# Mutating a nanobody against a Brassicaceae S-protein homolog

Target, an S-protein homolog from Brassicaceae: MNNLFIFLILFSLCIEHTIGGEIKLVLVNELHNKVLAIRCKSKNDNLGDHDLRVGQSKRFEFSDNVWKTTLFWCNMWQAPSYRVHQRFDAYRSKWKRHLDPTYFWIAREDGVYFREDELYGYKPPVKRYDWNHTAP

Starting nanobody, numbered sequentially along the chain: QVKLEESGGGLVQAGRSLRLSCAASEHTDSIRRMGWFRQAPGKERESVAVINLNSGVTSYADSVKGRFTISRDNAKKTLYLQMNSLKPEDTAVYYCAASSDILRGPDSWGQGTQVTVSS

Here is the predicted structure of the unmutated complex.
Amino acid sequence: MNNLFIFLILFSLCIEHTIGGEIKLVLVNELHNKVLAIRCKSKNDNLGDHDLRVGQSKRFEFSDNVWKTTLFWCNMWQAPSYRVHQRFDAYRSKWKRHLDPTYFWIAREDGVYFREDELYGYKPPVKRYDWNHTAP
Amino acid sequence: QVKLEESGGGLVQAGRSLRLSCAASEHTDSIRRMGWFRQAPGKERESVAVINLNSGVTSYADSVKGRFTISRDNAKKTLYLQMNSLKPEDTAVYYCAASSDILRGPDSWGQGTQVTVSS
Repeated sequence: MNNLFIFLILFSLCIEHTIGGEIKLVLVNELHNKVLAIRCKSKNDNLGDHDLRVGQSKRFEFSDNVWKTTLFWCNMWQAPSYRVHQRFDAYRSKWKRHLDPTYFWIAREDGVYFREDELYGYKPPVKRYDWNHTAP
Repeated sequence: QVKLEESGGGLVQAGRSLRLSCAASEHTDSIRRMGWFRQAPGKERESVAVINLNSGVTSYADSVKGRFTISRDNAKKTLYLQMNSLKPEDTAVYYCAASSDILRGPDSWGQGTQVTVSS
């Protein structure tokens, strides 16, 4: 194996490793008349608490760790009672199919919806979860 | 625990206004949200209005939207509830509450103040 071939292999591996895309995670409040409280976390990162008014969204940007083991999970609560809620995995590294993906999690009256942007097209959101209701 | 003290309750005619106050003292550094709750006779306590103390975002129960306004004076560490266009259905004991974390719910409660709306 000549030095040029080894160099090209190592260079290709470095490029793939260093060119890993920026992941965008977007949480959207499409409720009719309630504020949405959100919290997203990973093992190492807390993205903080945010309140979204009707029609607002919050965008988070991050990169995968070098081992491709990133997991972000999110909580959503409907204010002011906070008894209507959901917790879900919002991003896993094994979900990534292309560079610079955007993952949308959308709060609607009947549940939590998901979509991923396609490079050349729109996919409608799909309901992934019903809302949970905490007893009083 | 934070100490909360409500004031401003009383008897008022329907259609009139009332302003509740809640003074917060002791251990206030950890509070992230404050709110007003109410409990009418024979009913469960319900959330009326909540304010996020960091963002200033407010949220209201459907039954009071457009009539009630929650606000805070940071210098005085006082929470307010302005209640306009009062209805007999608003008759309840009103409680001030504070929370450090949504998951734990309210950490502290006031003793309550009676609001009675006559027809």

All structures and binding outcomes here were computed, not measured.

## Mutant 1

Binder valine 50 to isoleucine, valine 57 to isoleucine and serine 59 to methionine gave predicted binding far inferior to that of the starting design.

In CDR2, Val50 had rested against target Pro80 and Tyr82, and Val57 against target Val35, Asp51 and Arg53. Ser59 had fitted beside target Val35, Ala79 and Pro80, hydrogen-bonding to the Ala79 backbone. Three larger side chains may together have crowded this surface, but no reliable pose emerged to show it.

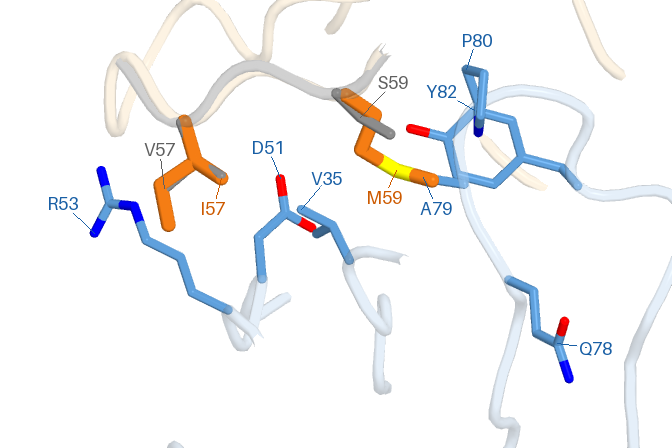
Serine 59 to methionine and valine 57 to isoleucine, overlaid on the earlier pose, with old side chains gray, new ones orange, and target residues including Val35, Arg53 and Pro80 blue. These views use one predicted model apiece and draw its polar contacts as dashes; only those that persist from model to model count as bonds in the text.

## Mutant 2

With binder arginine 33 to valine, valine 50 to serine and serine 59 to isoleucine, the prediction came out far worse than for the starting design.

Arg33 in CDR1 had formed a salt bridge with target Asp51 and a hydrogen bond to target Tyr82. A valine side chain could make neither, while Ser50 offered less nonpolar surface and Ile59 lacked a hydroxyl. The complex could not be modelled with confidence, so these causes remained conjecture.

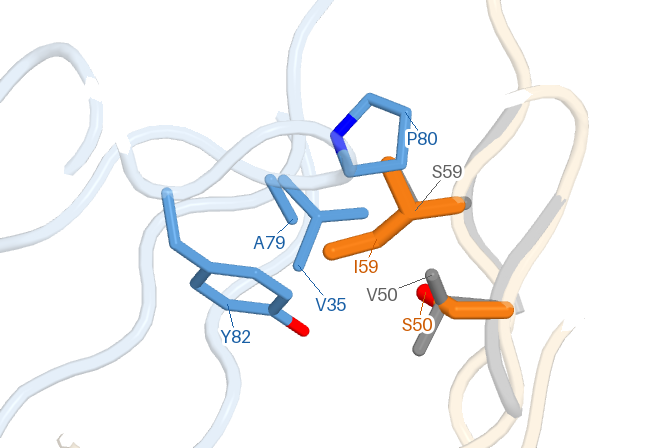
Serine 59 to isoleucine and valine 50 to serine, overlaid on the earlier pose near target Val35, Pro80 and Tyr82.

## Mutant 3

The binder mutations serine 59 to aspartate and aspartate 101 to isoleucine were predicted to underperform the starting design by a wide margin.

Asp101 in CDR3 had paired with target Arg39, which isoleucine could not do. Asp59 would also have brought a charge to the largely nonpolar patch around target Val35 and Pro80. Either might explain why no dependable pose was found.

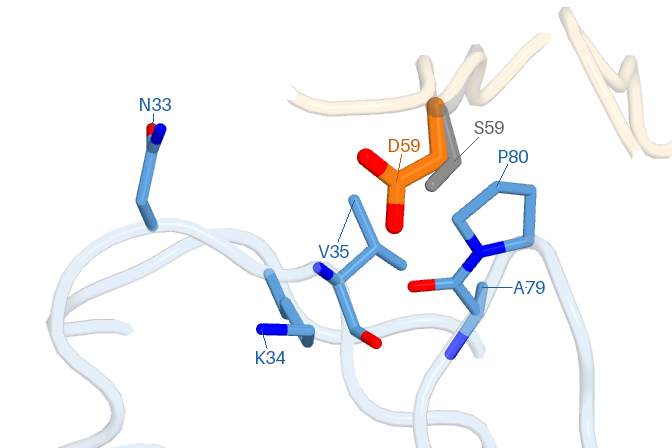
Serine 59 to aspartate, overlaid on the earlier pose near target Val35, Ala79 and Pro80.

## Mutant 4

What binder arginine 33 to histidine and leucine 103 to methionine produced was much tighter predicted binding than the starting design had.

His33 only grazed target Asp51 and Tyr82, giving up arginine's salt bridge and hydrogen bond. Met103 in CDR3 lay against target Trp77, as leucine had. Elsewhere, binder Asn52 and Ile102 lost their packing against target Asp51 and Trp77 respectively, and binder Ser59 lost its hydrogen bond. These contacts did not explain the gain. Both mutations were carried forward.

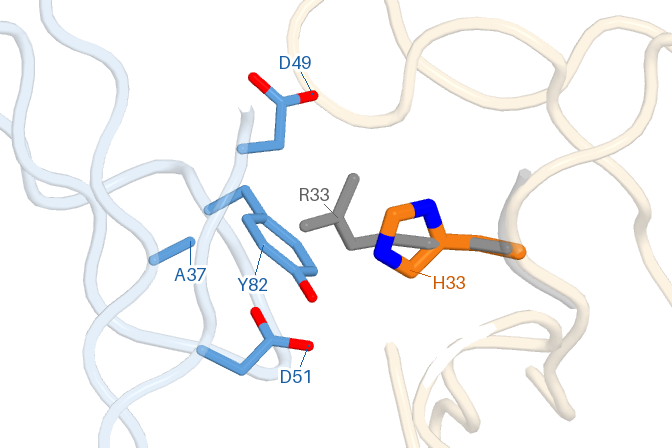
Arginine 33 to histidine, beside target Asp49, Asp51 and Tyr82.

## Mutant 5

In the model, aspartate 101 to glutamate, isoleucine 102 to phenylalanine and methionine 103 to phenylalanine appeared to leave the nanobody worse at binding than the best design so far.

Glu101 kept the salt bridge to target Arg39. Phe102 reached target Ala37 and Trp77 in addition to Tyr82, and Phe103 touched target Arg39 as well as Trp77. Binder Arg32 gained a salt bridge with target Asp49 but also approached target Arg39, so repulsion may have offset the added contacts. The mutations were dropped.

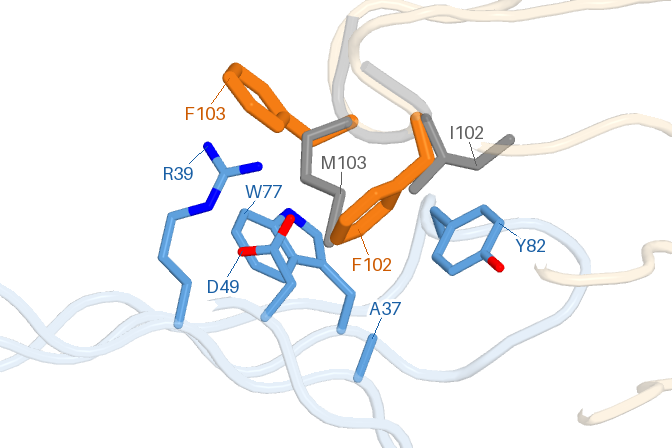
Isoleucine 102 and methionine 103 each to phenylalanine, beside target Arg39, Trp77 and Tyr82.

## Mutant 6

Binder asparagine 52 to serine, threonine 58 to serine and aspartate 101 to leucine were set against the best design so far, and computed binding was far inferior.

In CDR2, Asn52 had hydrogen-bonded to target Asp51, while Thr58 had only brushed target Val35. No trustworthy pose was obtained. As in mutant 3, a nonpolar residue at 101 removed a charge partner of target Arg39, and the shorter Ser52 may have added to the loss.

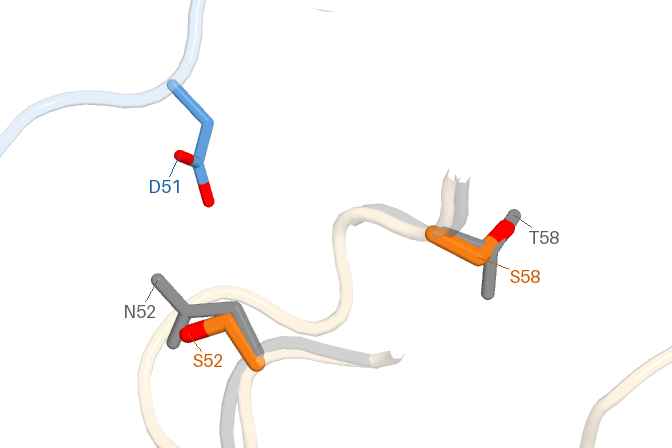
Asparagine 52 and threonine 58 each to serine, overlaid on the earlier pose near target Asp51.

## Mutant 7

With binder valine 57 to isoleucine, methionine 103 to phenylalanine and arginine 104 to histidine, the prediction came out better than for the best design so far.

Ile57 kept valine's contacts with target Val35 and Asp51 and also reached Arg53. Where methionine had met only target Trp77, Phe103 also covered Ala37, Arg39 and Tyr82. Position 104 made no lasting contact before or after. Broader packing plausibly helped, although no single mutation could be credited. All three were carried forward.

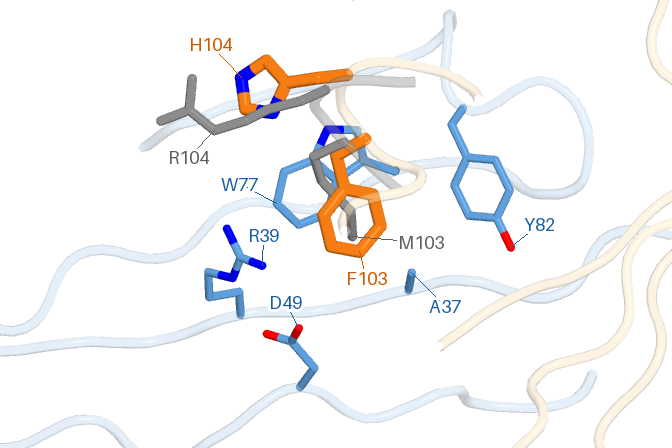
Methionine 103 to phenylalanine and arginine 104 to histidine, with target Ala37, Arg39, Trp77 and Tyr82.

## Mutant 8

The binder mutations serine 59 to aspartate and isoleucine 102 to valine were predicted to fall far short of the best design so far.

Ile102 had leaned on target Tyr82, and valine offered less reach. Aspartate at 59 again coincided with an uncertain pose, suggesting that a charge was costly to bury against target Val35, Ala79 and Pro80.

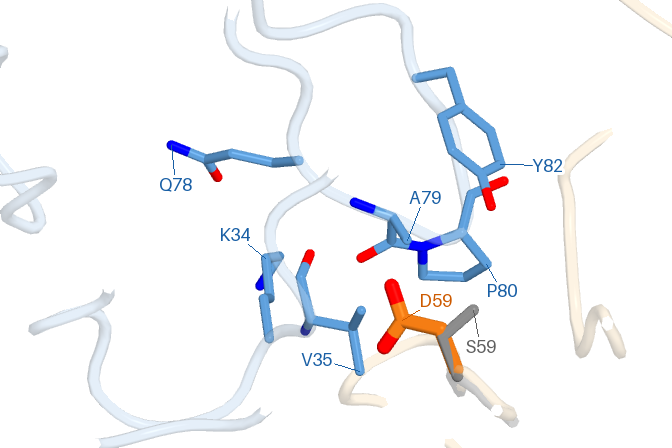
Serine 59 to aspartate, overlaid on the earlier pose near target Val35, Ala79, Pro80 and Tyr82.

## Mutant 9

Binder threonine 58 to proline and phenylalanine 103 to tryptophan produced weaker predicted binding than the best design so far.

Pro58 stayed peripheral, skimming target Arg53 as well as Val35. Trp103 kept phenylalanine's contacts and added target Asp49, and binder Ser47 gained a hydrogen bond to the backbone of target Ser81. The contacts left the decline unexplained, though proline may have strained the CDR2 backbone.

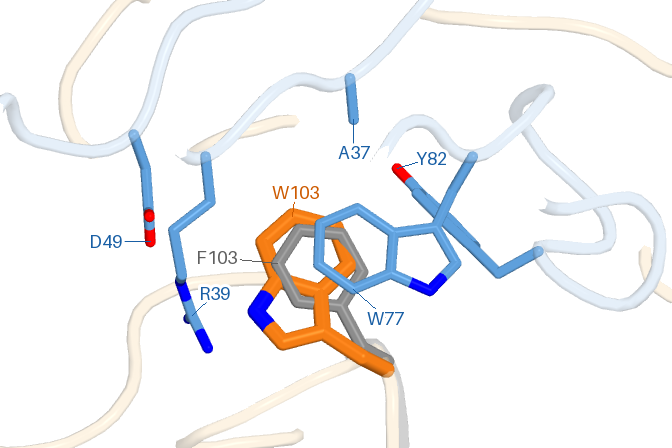
Phenylalanine 103 to tryptophan, beside target Arg39, Asp49 and Trp77.

## Mutant 10

In the model, valine 50 to arginine and isoleucine 57 to leucine appeared to leave the nanobody far worse at binding than the best design so far.

Arginine put a long, charged side chain where compact Val50 had met the rings of target Pro80 and Tyr82. Leucine altered the branching next to target Val35, Asp51 and Arg53. Arginine seemed the likelier disruption, but there was no reliable pose to check.

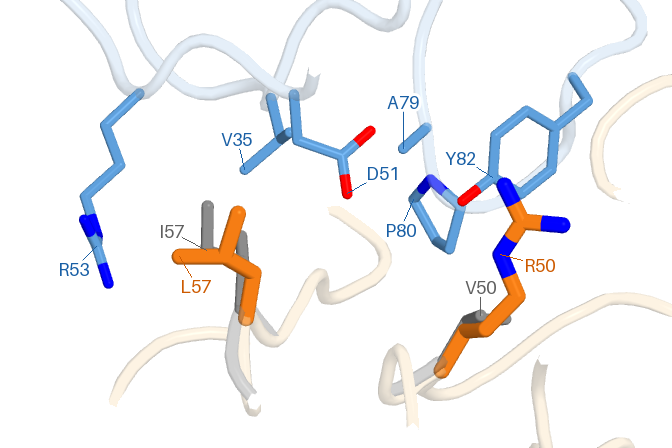
Isoleucine 57 to leucine and valine 50 to arginine, overlaid on the earlier pose near target Val35, Arg53, Pro80 and Tyr82.

## Mutant 11

Binder serine 59 to tryptophan and phenylalanine 103 to leucine were compared with the best design so far, and predicted binding was greatly inferior.

The nanobody could not be placed with confidence. Leucine had sat against target Trp77 in the starting design, so suspicion fell more on tryptophan, probably too bulky for serine's place beside target Val35, Ala79 and Pro80.

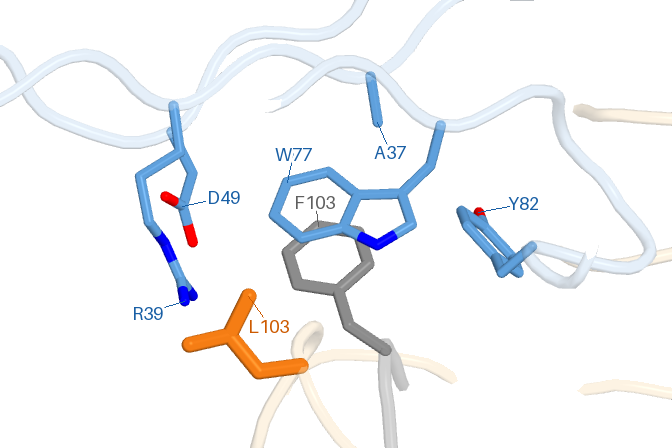
Phenylalanine 103 to leucine, overlaid on the earlier pose near target Arg39, Trp77 and Tyr82.

## Mutant 12

With binder histidine 33 to arginine, serine 99 to isoleucine and phenylalanine 103 to aspartate, computed binding came out better than for the best design so far.

His33 had only grazed target Tyr82, whereas the restored Arg33 formed salt bridges with target Asp49 and Asp51. Asp103 traded aromatic packing for a salt bridge with target Arg39. In CDR3, Ile99 lightly touched target Tyr82, where serine had made no steady contact. Binder Asn52 and Ile102 regained their packing against target Asp51 and Trp77. Better charge pairing probably contributed, and the three mutations were carried forward together.

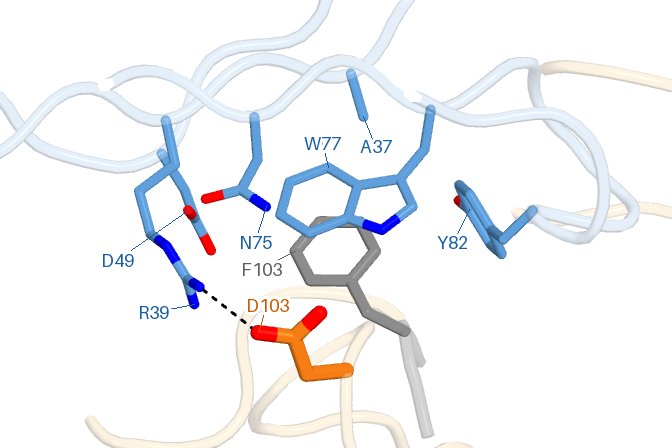
Phenylalanine 103 to aspartate, beside target Arg39, Asn75 and Trp77.

## Mutant 13

The binder mutations isoleucine 57 to aspartate and aspartate 103 to glycine were predicted to underperform the best design so far by a large margin.

Asp57 gained a salt bridge with target Arg53 but lost the packing against Val35 and Asp51. Gly103 gave up the bridge to target Arg39, and binder Asn52 no longer packed against target Asp51. The new ion pair apparently could not repay these losses.

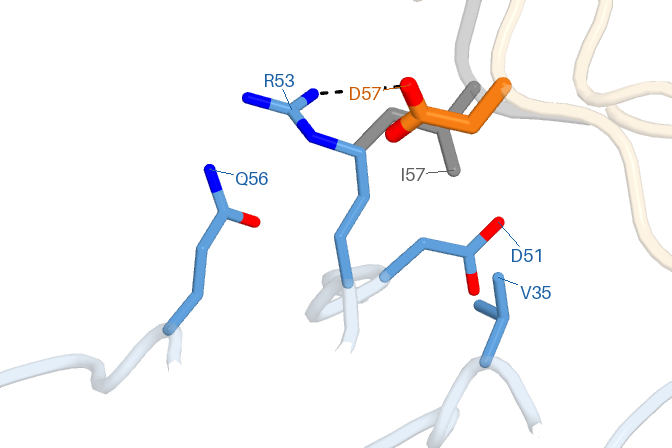
Isoleucine 57 to aspartate, beside target Val35, Asp51 and Arg53.

## Mutant 14

What binder valine 50 to histidine and asparagine 52 to valine produced was much weaker modelled binding than the best design so far.

His50 still lay against target Pro80 and Tyr82 and added a hydrogen bond to the Pro80 backbone. Val52 touched target Asp51 but lost asparagine's hydrogen bond to it. A nonpolar group against that carboxylate may have been costly, as may the extra bulk at 50.

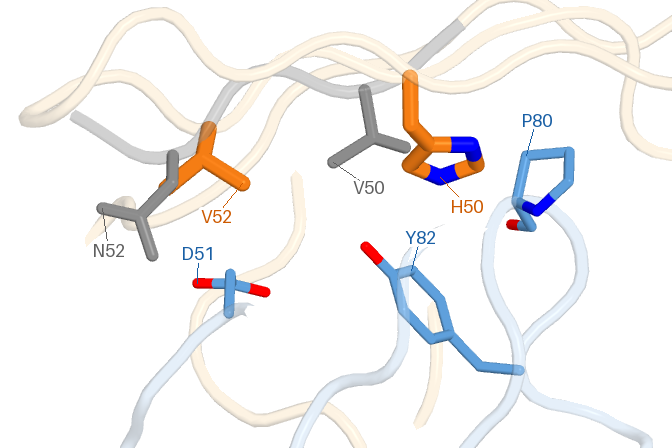
Valine 50 to histidine and asparagine 52 to valine, beside target Asp51, Pro80 and Tyr82.

## Mutant 15

In the model, arginine 33 to lysine and isoleucine 102 to leucine appeared to leave the nanobody worse at binding than the best design so far.

Lys33 kept the salt bridge to target Asp51 but lost the one to Asp49, while Leu102 preserved the contacts with target Trp77 and Tyr82. In this setting, arginine's broad guanidinium group may have spanned both carboxylates better than lysine's amine could.

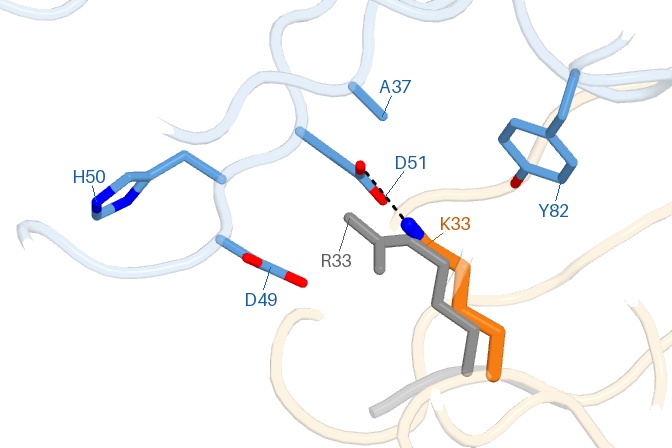
Arginine 33 to lysine, beside target Asp49, Asp51 and Tyr82.

## The final design

Mutant 12 was the best overall, with a confidently modelled interface and far better predicted binding than the start. Its net mutations were valine 57 to isoleucine, serine 99 to isoleucine, leucine 103 to aspartate and arginine 104 to histidine.

Final sequence: QVKLEESGGGLVQAGRSLRLSCAASEHTDSIRRMGWFRQAPGKERESVAVINLNSGITSYADSVKGRFTISRDNAKKTLYLQMNSLKPEDTAVYYCAAISDIDHGPDSWGQGTQVTVSS

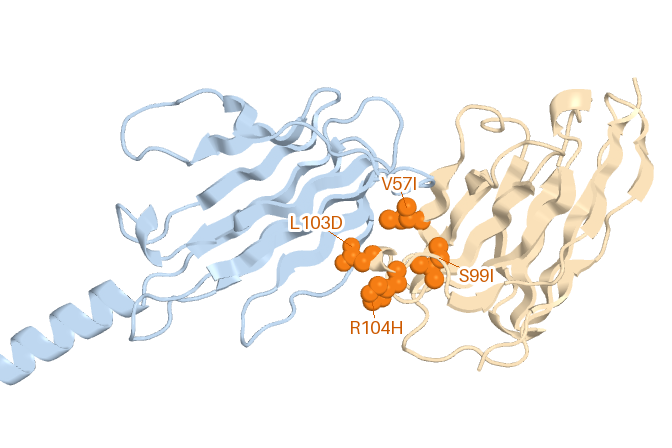
The whole final complex, with the target pale blue, the binder pale orange and side chains that differ from the start as orange spheres.

## What the target wanted from a binder

Because mutations always came in groups, preferences at single positions remained inferences. The predictions favored complementary charges, with binder Arg33 facing target Asp49 and Asp51, and binder Asp101 and Asp103 facing target Arg39. Positions 33 and 103 had some latitude, since His33, Met103 and Phe103 also appeared in improved designs.

Around these charges, the predictions favored branched nonpolar side chains: Val50 on target Pro80 and Tyr82, Ile57 on target Val35, Asp51 and Arg53, and Ile102 on target Trp77 and Tyr82. They also favored a small serine at binder position 59 and a hydrogen-bonding asparagine at 52. Binder framework residues Glu44, Ser47, Asp62 and Lys65 made contacts too, but were never varied.

The predictions argued against bulk or charge at 59, nonpolar residues at 52 or 101, and every replacement tried for Val50. Extra contacts alone did not reliably improve predicted binding.